Researcher: The target is a lactococcin 972 family bacteriocin from Streptomyces: MAKVAVTASVLLAGMAVATPAQAASGVTRGHIGCFNYSYGDGISTTTVYFHNICKHTATINIWWKDGRIDYMRAATVKANGKGHLKHTGSIKSIYG

The starting design is an antibody Fv: VH: EVQLLESGGDLIQPGGSLRLSCAASGVTLSKYWMSWVRQAPGKGLEWVSIINIEGSTPYADSVKGRFTISRDNSKNTLYLQMHSLRAEDTAVYYCARLTNYGAADVWGKGTTVTVSS VL: DIVMTQSPSFLSASVGDRVTITCRASQGINLTLAWYQQKPGKAPKLLIQAASTLHSGVPSRFSGSGSGTEFTLTISSLQPEDFATYYCQQQASVPWTFGQGTKVEIK

Predicted complex (target, then binder):
């Protein structure tokens, strides 16, 4: 199983940010703020699976890059909440 | 105390250009996601754009290609550069700071843009 | 785009009334919803974020509930200063759409 360390950039406004470092192939896994997350090696789309491991409500924000265009989706979930978010493109950054 | 103050709103003809400014005090703008929201006379709120701390800038479809959100960290100021203005861009434009949840917790007083022949 | 639909669009009520405003999202947004209050000639003010989290300084007579596609803002006992227009907004997907607003007026 491939493990990927995610480089955390800056903690601002109470929300931590990570810029994922993608390994040669396989699944990227990481942790940022309240969230454990993973995503696979999608060609045209990337789905991020996440789990809020905190005891309080938290938000994960995910940014995709598709060519020159950036897209954002987010989920605010309760403690222990799980979910996934999908968009075209590759992962640019994850905020948790 | 955090304050946001918009300026640069004016009366302008269709096809014209304008740059709105949002000066911040009591907060370092580069540490927050920031947004522009507008409101046409007698109408509801419309999201225009956001800028995240890494400089990503999604836009509403109605303004894409015509408006550019940016910031100048040395002046602690957010901008909205507007080109090819249309009558439907007539609105009060608000600058806002965003929370971790994406909600706007600090708003400026607004600046009025009127696009009219 | 996620369409946010508020009901009612207009509401006439008396001081002391319990007021309920609903907001429906065209697709699931989990808890990724805020409520704002706006008075004429003023900027909006944040009331509630994350569907139910009361913003600092907002009176406890305001509350929010719901998840997914159905959300409710409740004012337990309407006060004179609560006559305003109320907006919901989703932050789950750009564009971050608002509801069309609910104007609350004094009877």
């Amino acid at each position: 199983m491939a493990k990927v360390a995610v480089t955390a950039s800056v903690l601002l406004a109470g929300m931590a940010v990570a810029t994922p470092a993608q390994a040669a192939s396989g699944v990227t896994r990481g942790h940022i703020g309240c969230f454990n997350y993973s995503y696979g090696d999608g060609i045209s789309t990337t789905t991020v699976y996440f789990h809020n491991i905190c005891k309080h409500t938290a938000t994960i924000n995910i940014w995709w890059k598709d060519g020159r265009i950036d897209y954002m989706r987010a989920a605010t979930v309760k403690a222990n909440g799980k979910g996934h978010l999908k968009h075209t493109g590759s992962i640019k950054s994850i905020y948790g | 105390e955090v304050q946001l103050l918009e300026s640069g709103g004016d009366l302008i003809q269709p096809g014209g250009s304008l740059r709105l400014s949002c000066a911040a005090s009591g907060v370092t703008l580069s540490k927050y996601w920031m947004s522009w929201v507008r409101q046409a006379p007698g109408k509801g709120l419309e999201w225009v754009s956001i800028i995240n701390i890494e400089g990503s800038t999604p836009y509403a479809d109605s303004v894409k290609g015509r408006f550019t959100i940016s910031r100048d960290n040395s002046k602690n100021t957010l901008y909205l550069q507007m080109h090819s203005l249309r009558a439907e861009d007539t609105a009060v434009y608000y600058c806002a700071r965003l929370t971790n949840y994406g909600a706007a917790d600090v708003w400026g007083k607004g600046t009025t843009v009127t696009v009219s022949s | 785009d996620i369409v946010m639909t508020q009901s009612p669009s207009f509401l006439s009520a008396s001081v002391g009334d319990r007021v309920t405003i609903t907001c429906r999202a065209s697709q699931g947004i989990n808890l990724t919803l805020a409520w704002y209050q706006q008075k004429p000639g003023k900027a909006p003010k944040l009331l509630i974020q994350a569907a139910s989290t009361l913003h600092s300084g907002v009176p406890s007579r305001f509350s929010g509930s719901g998840s997914g596609t159905e959300f409710t803002l409740t004012i337990s006992s309407l006060q004179p200063e609560d006559f305003a227009t109320y907006y919901c907004q989703q932050q789950a997907s750009v564009p971050w759409t608002f509801g069309q607003g609910t104007k609350v007026e004094i009877k």

How does it sit?

Modeller: Numbering runs sequentially along each chain; H: marks heavy, L: light, and target residues have no prefix. H:W33 and CDR-H2 cover a strand surface around N61, W63 and Y95, while H:Y101 in CDR-H3 reaches T57, A58 and T76. The light chain follows M72 through V77, making backbone hydrogen bonds. All structures and binding effects here are computed, and only experiments could confirm them.

Researcher: How's binding affected by L:N30->T?

Modeller: Positively, by prediction, making this mutant the running best. In CDR-L1, asparagine rests against V77; threonine instead meets A75 and hydrogen-bonds to the T76 backbone. L:T32 also gains a hydrogen bond to T76, though some nearby packing goes.

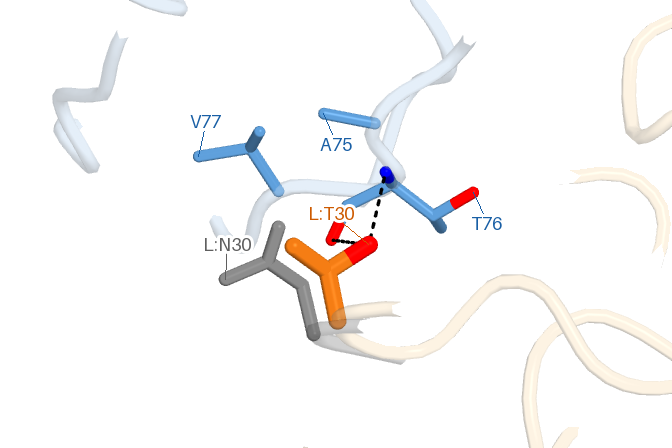
L:N30->T beside A75, T76 and V77, with the old side chain gray, the new one orange and target residues blue. These views use one predicted model apiece and draw its polar contacts as dashes; a bond that most other predictions lack is treated as absent in the text.

Researcher: If we make L:T30->S, do we lose affinity?

Modeller: Yes, predicted affinity falls, so threonine stays. Serine keeps the bond to the T76 backbone but loses A75, suggesting that threonine's methyl group supplies useful packing.

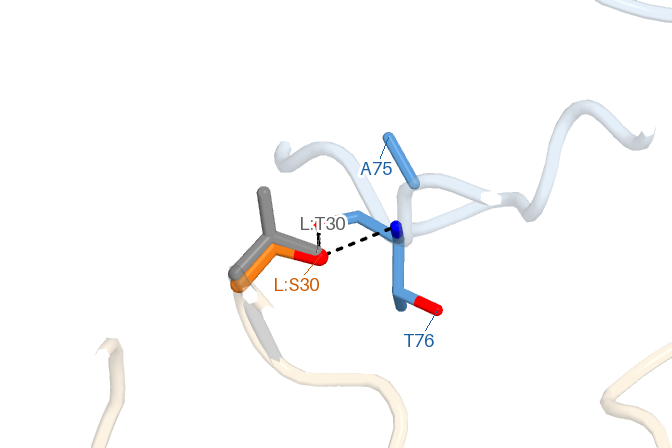
L:T30->S beside A75 and T76.

Researcher: If H:Y101->H and L:S93->D were made, would binding suffer?

Modeller: No, modelled binding would improve, and both carry forward. Histidine gives up T57 and T76, keeps A58 and hydrogen-bonds to T59. In CDR-L3, aspartate turns a glancing contact with positively charged R73 into a salt bridge. Either mutation, or both, could be responsible.

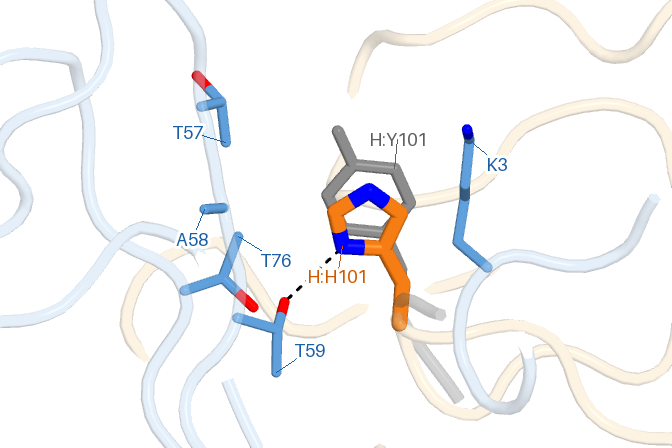
H:Y101->H near T57, A58, T59 and T76.

Researcher: Relative to the running best, would H:W33->I with H:D105->S be expected to raise or lower binding?

Modeller: Neither; it would likely stay about level, so neither is kept. Isoleucine in CDR-H1 loses most of tryptophan's packing against N61, W63 and Y95, while position H:105 has no lasting contact either way. New CDR-H2 contacts with D70 might compensate, although that loop also loses hydrogen bonds.

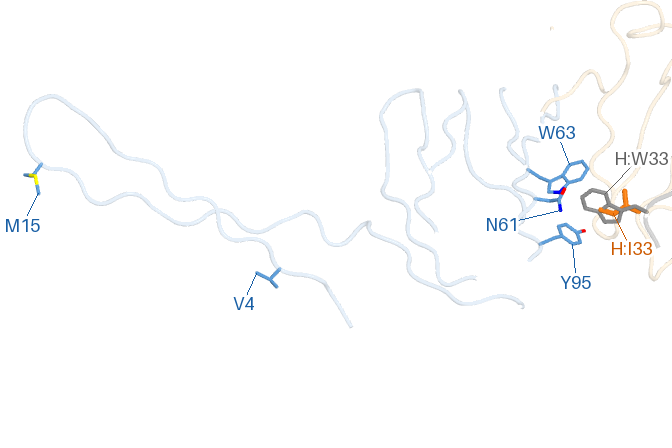
H:W33->I facing N61, W63 and Y95.

Researcher: How's binding affected by H:P58->F, H:L98->I and H:H101->K?

Modeller: It isn't, really, in the predictions, and the running best stands. Phenylalanine meets Y71 where proline meets W63, lysine touches T59 without histidine's hydrogen bond, and H:98 stays off the target. The R73 salt bridge also disappears, with no evident net cost.

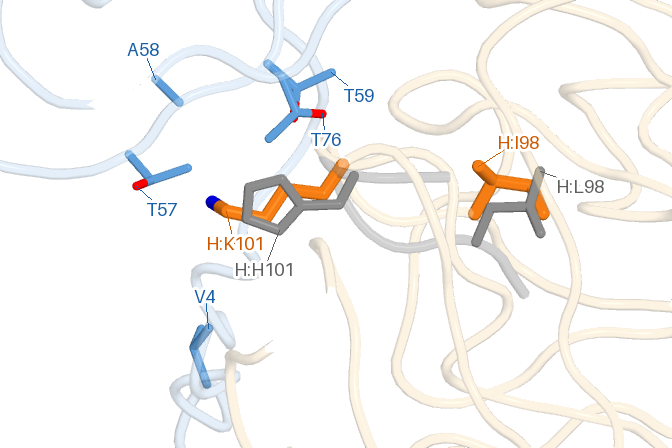
H:H101->K and H:L98->I, with T57, A58 and T59.

Researcher: If we make H:W33->Y, H:I53->P and H:G102->N, do we lose affinity?

Modeller: No, we're predicted to gain it, and this becomes the running best. Tyrosine preserves the packing on N61, W63 and Y95 while adding hydrogen bonds to N61 and W63. Asparagine also bonds to N61, which glycine leaves untouched. Proline keeps isoleucine's contact with Y95, and neighbouring H:E54 gains packing and a backbone hydrogen bond there. Better polar pairing plausibly helps, but the credit belongs to the group.

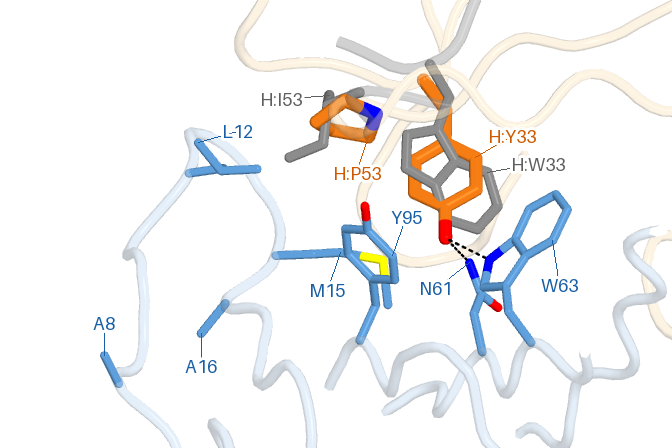
H:W33->Y and H:I53->P near N61, W63 and Y95.

Researcher: If H:K31->V were made, would binding suffer?

Modeller: No, it's expected to hold steady, and lysine stays. This CDR-H1 lysine only grazes A13, and valine makes no lasting contact, so little seems at stake.

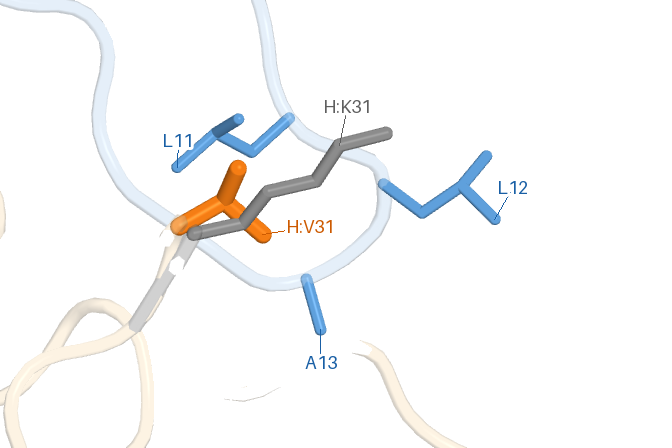
H:K31->V near L11, L12 and A13.

Researcher: Would the reversal H:H101->Y be expected to raise or lower binding?

Modeller: Neither, most likely, so histidine remains. Both rings lie against T57 and A58, and tyrosine trades the T59 hydrogen bond for one to the T57 backbone. That looks like an even exchange in this background.

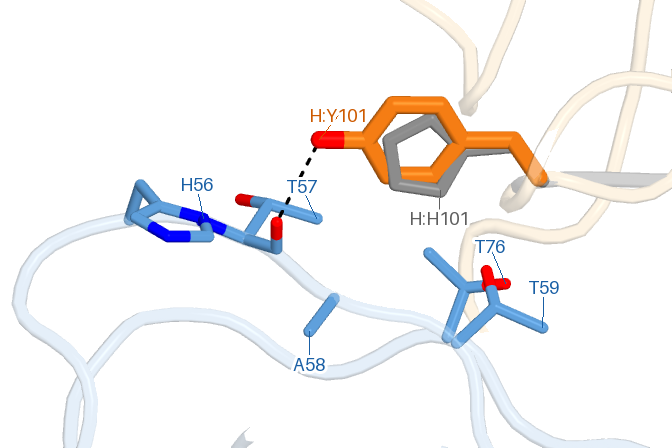
H:H101->Y beside T57, A58 and T59.

Researcher: How's binding affected by H:Y33->V with L:L31->Y?

Modeller: Negatively, the predictions say, and both are dropped. Valine retains W63 packing but loses N61, Y95 and tyrosine's hydrogen bonds. The new light-chain tyrosine keeps T76 and adds K78. The heavy-chain losses seem the likelier cause, though this mutant doesn't isolate them.

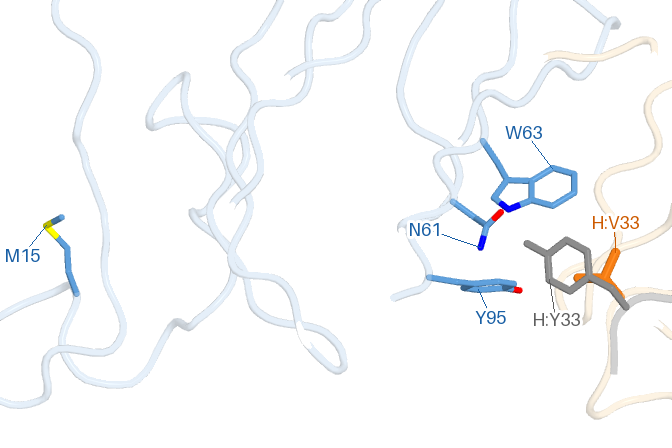
H:Y33->V facing N61, W63 and Y95.

Researcher: If we make L:D93->V, do we lose affinity?

Modeller: No, computed affinity is kept, though without a gain aspartate stays. Valine only brushes M72 and R73, so the lost salt bridge appears dispensable, perhaps because water competes well for those charges.

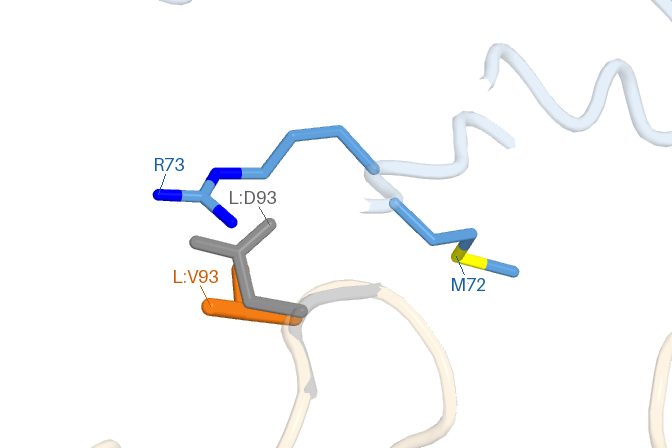
L:D93->V beside M72 and R73.

Researcher: If H:I50->T were made, would binding suffer?

Modeller: No, modelled binding would hold steady, leaving the running best unchanged. The smaller, more polar threonine loses isoleucine's contact with W63. Other heavy-chain residues still cover that ring, which may explain the tolerance.

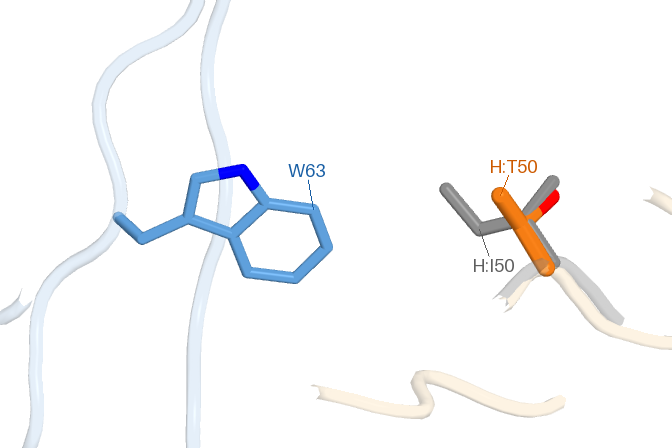
H:I50->T beside W63.

Researcher: Would H:Y33->K with L:T30->S be expected to raise or lower binding?

Modeller: Lower it, most likely by a lot, so neither carries forward. Flexible, charged lysine scarcely reaches N61 and loses tyrosine's packing and hydrogen bonds. Serine again gives up A75. Since serine is already unfavourable alone in an earlier background, both mutations probably contribute.

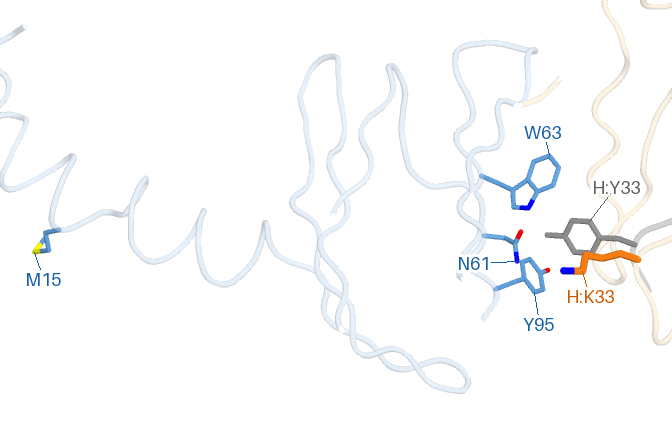
H:Y33->K near N61, W63 and Y95.

Researcher: How's binding affected by H:N52->R, H:N100->D and L:A92->S?

Modeller: Very negatively, by prediction, and the mutant is set aside. The antibody adopts a different pose. Where asparagine lies against W63 and Y95, arginine bonds to the backbone of D66 through R68 and pairs with D70. Aspartate, replacing a marginal contact, reaches K92 and Y95, while L:92 loses its backbone pairing with A74. The new bonds apparently can't replace the original fit, and the shift obscures which mutation is responsible.

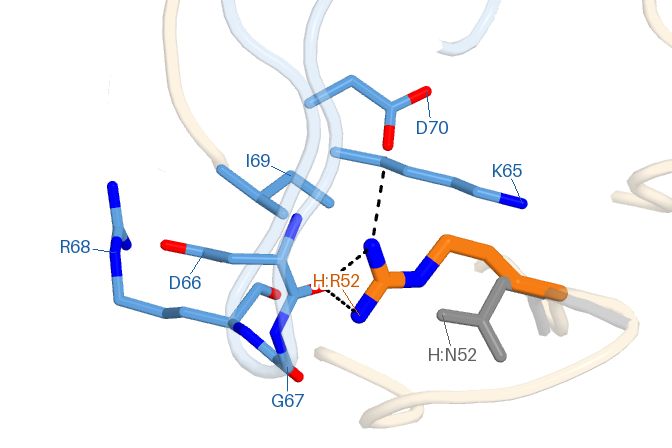
H:N52->R near D66, G67, R68, I69 and D70, with the old binder overlaid on the new pose.

Researcher: If we make H:K31->Y, do we lose affinity?

Modeller: No, predicted affinity is about the same, so lysine remains. Tyrosine settles against A2 instead of skimming A13. As with valine, this position seems peripheral.

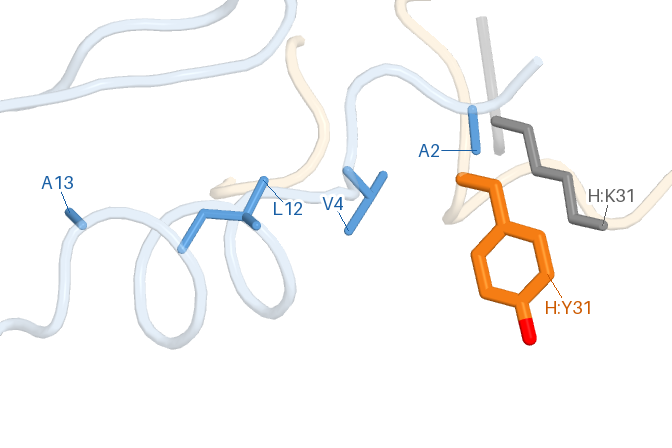
H:K31->Y near A2 and A13.

Researcher: If L:D93->R were made, would binding suffer?

Modeller: No, it's computed to hold steady, and aspartate is retained. Arginine still lies against R73, but puts like charges together in place of a salt bridge. Tolerating both this and valine suggests that charge matters little here.

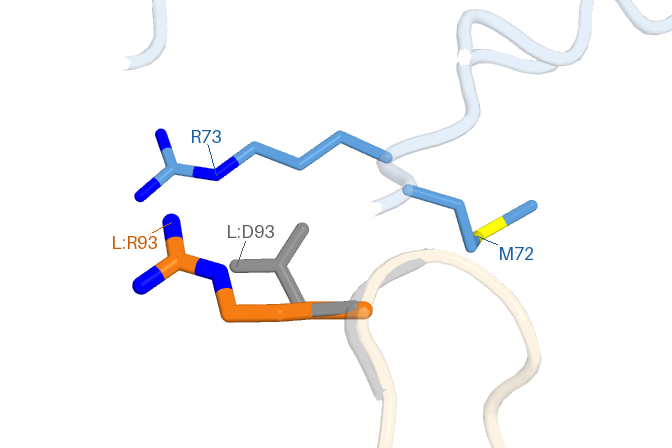
L:D93->R beside M72 and R73.

Researcher: Relative to the running best, would H:Y33->H, H:I50->G and L:W96->Y be expected to raise or lower binding?

Modeller: Lower it, most likely, so none is kept. Histidine holds Y95 but loses N61 and W63, and glycine removes further W63 packing. The light-chain tyrosine preserves tryptophan's contact with M72. A thinner interface around N61 and W63 is a plausible cause.

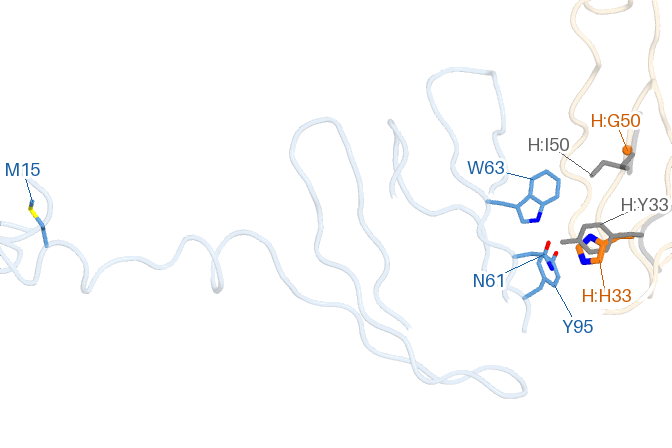
H:Y33->H and H:I50->G facing N61, W63 and Y95.

Researcher: How's binding affected by H:S56->L?

Modeller: Hardly at all, as modelled, and serine stays. Leucine gives up hydrogen bonds to D70 and K92 but packs against both, as well as W63. Packing, together with added light-chain backbone bonds, may offset the polar losses.

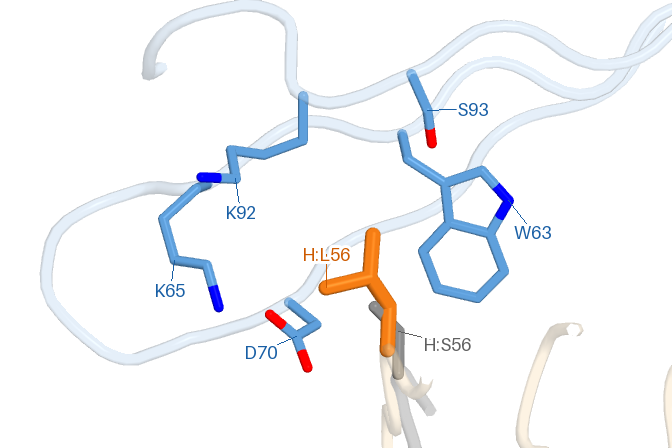
H:S56->L among W63, D70 and K92.

Researcher: If we make H:N52->K, H:N100->M and H:N102->Q, do we lose affinity?

Modeller: Yes, predicted affinity falls sharply, and the running best stands. The mutated residues' own contacts explain little: lysine keeps W63 and Y95, methionine remains marginal, and glutamine still bonds to N61, now packing there too. However, H:Y33 loses N61 and its hydrogen bond to W63, so the longer side chains may disturb that neighbour.

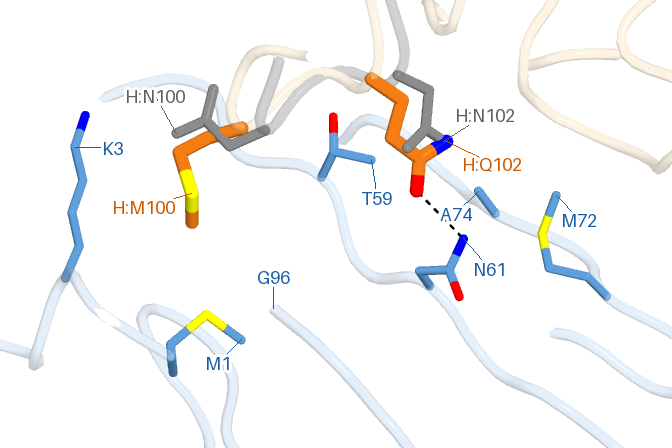
H:N102->Q and H:N100->M near T59 and N61.

Researcher: Which design is best overall?

Modeller: The one combining H:W33->Y, H:I53->P, H:Y101->H, H:G102->N, L:N30->T and L:S93->D. Its predicted binding is far better than the starting design's, and its interface is modelled with confidence: VH: EVQLLESGGDLIQPGGSLRLSCAASGVTLSKYYMSWVRQAPGKGLEWVSIINPEGSTPYADSVKGRFTISRDNSKNTLYLQMHSLRAEDTAVYYCARLTNHNAADVWGKGTTVTVSS VL: DIVMTQSPSFLSASVGDRVTITCRASQGITLTLAWYQQKPGKAPKLLIQAASTLHSGVPSRFSGSGSGTEFTLTISSLQPEDFATYYCQQQADVPWTFGQGTKVEIK

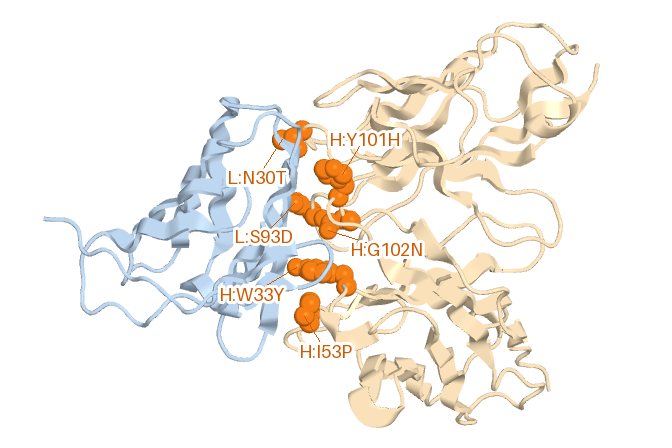
The final complex, with the target pale blue, the binder pale orange and side chains that differ from the start as orange spheres.

Researcher: What does this target want from a binder?

Modeller: The predictions favour packing combined with hydrogen bonding around N61, W63 and Y95. That means tyrosine at H:33, supported by compact asparagines at H:52 and H:102, with H:P53 and H:E54 against Y95, although the evidence comes from contacts and grouped mutations. On the light chain, they favour threonine at L:30, able both to touch A75 and to bond to T76, and the best design keeps backbone pairing with A74.

Positions H:31, H:50, H:56, H:101 and L:93 tolerate the single substitutions tried, so even an attractive salt bridge can be optional. The predictions argue against serine at L:30, and against combinations that replace H:Y33 with valine, lysine or histidine, or that put a long positive side chain at H:52 while altering CDR-H3.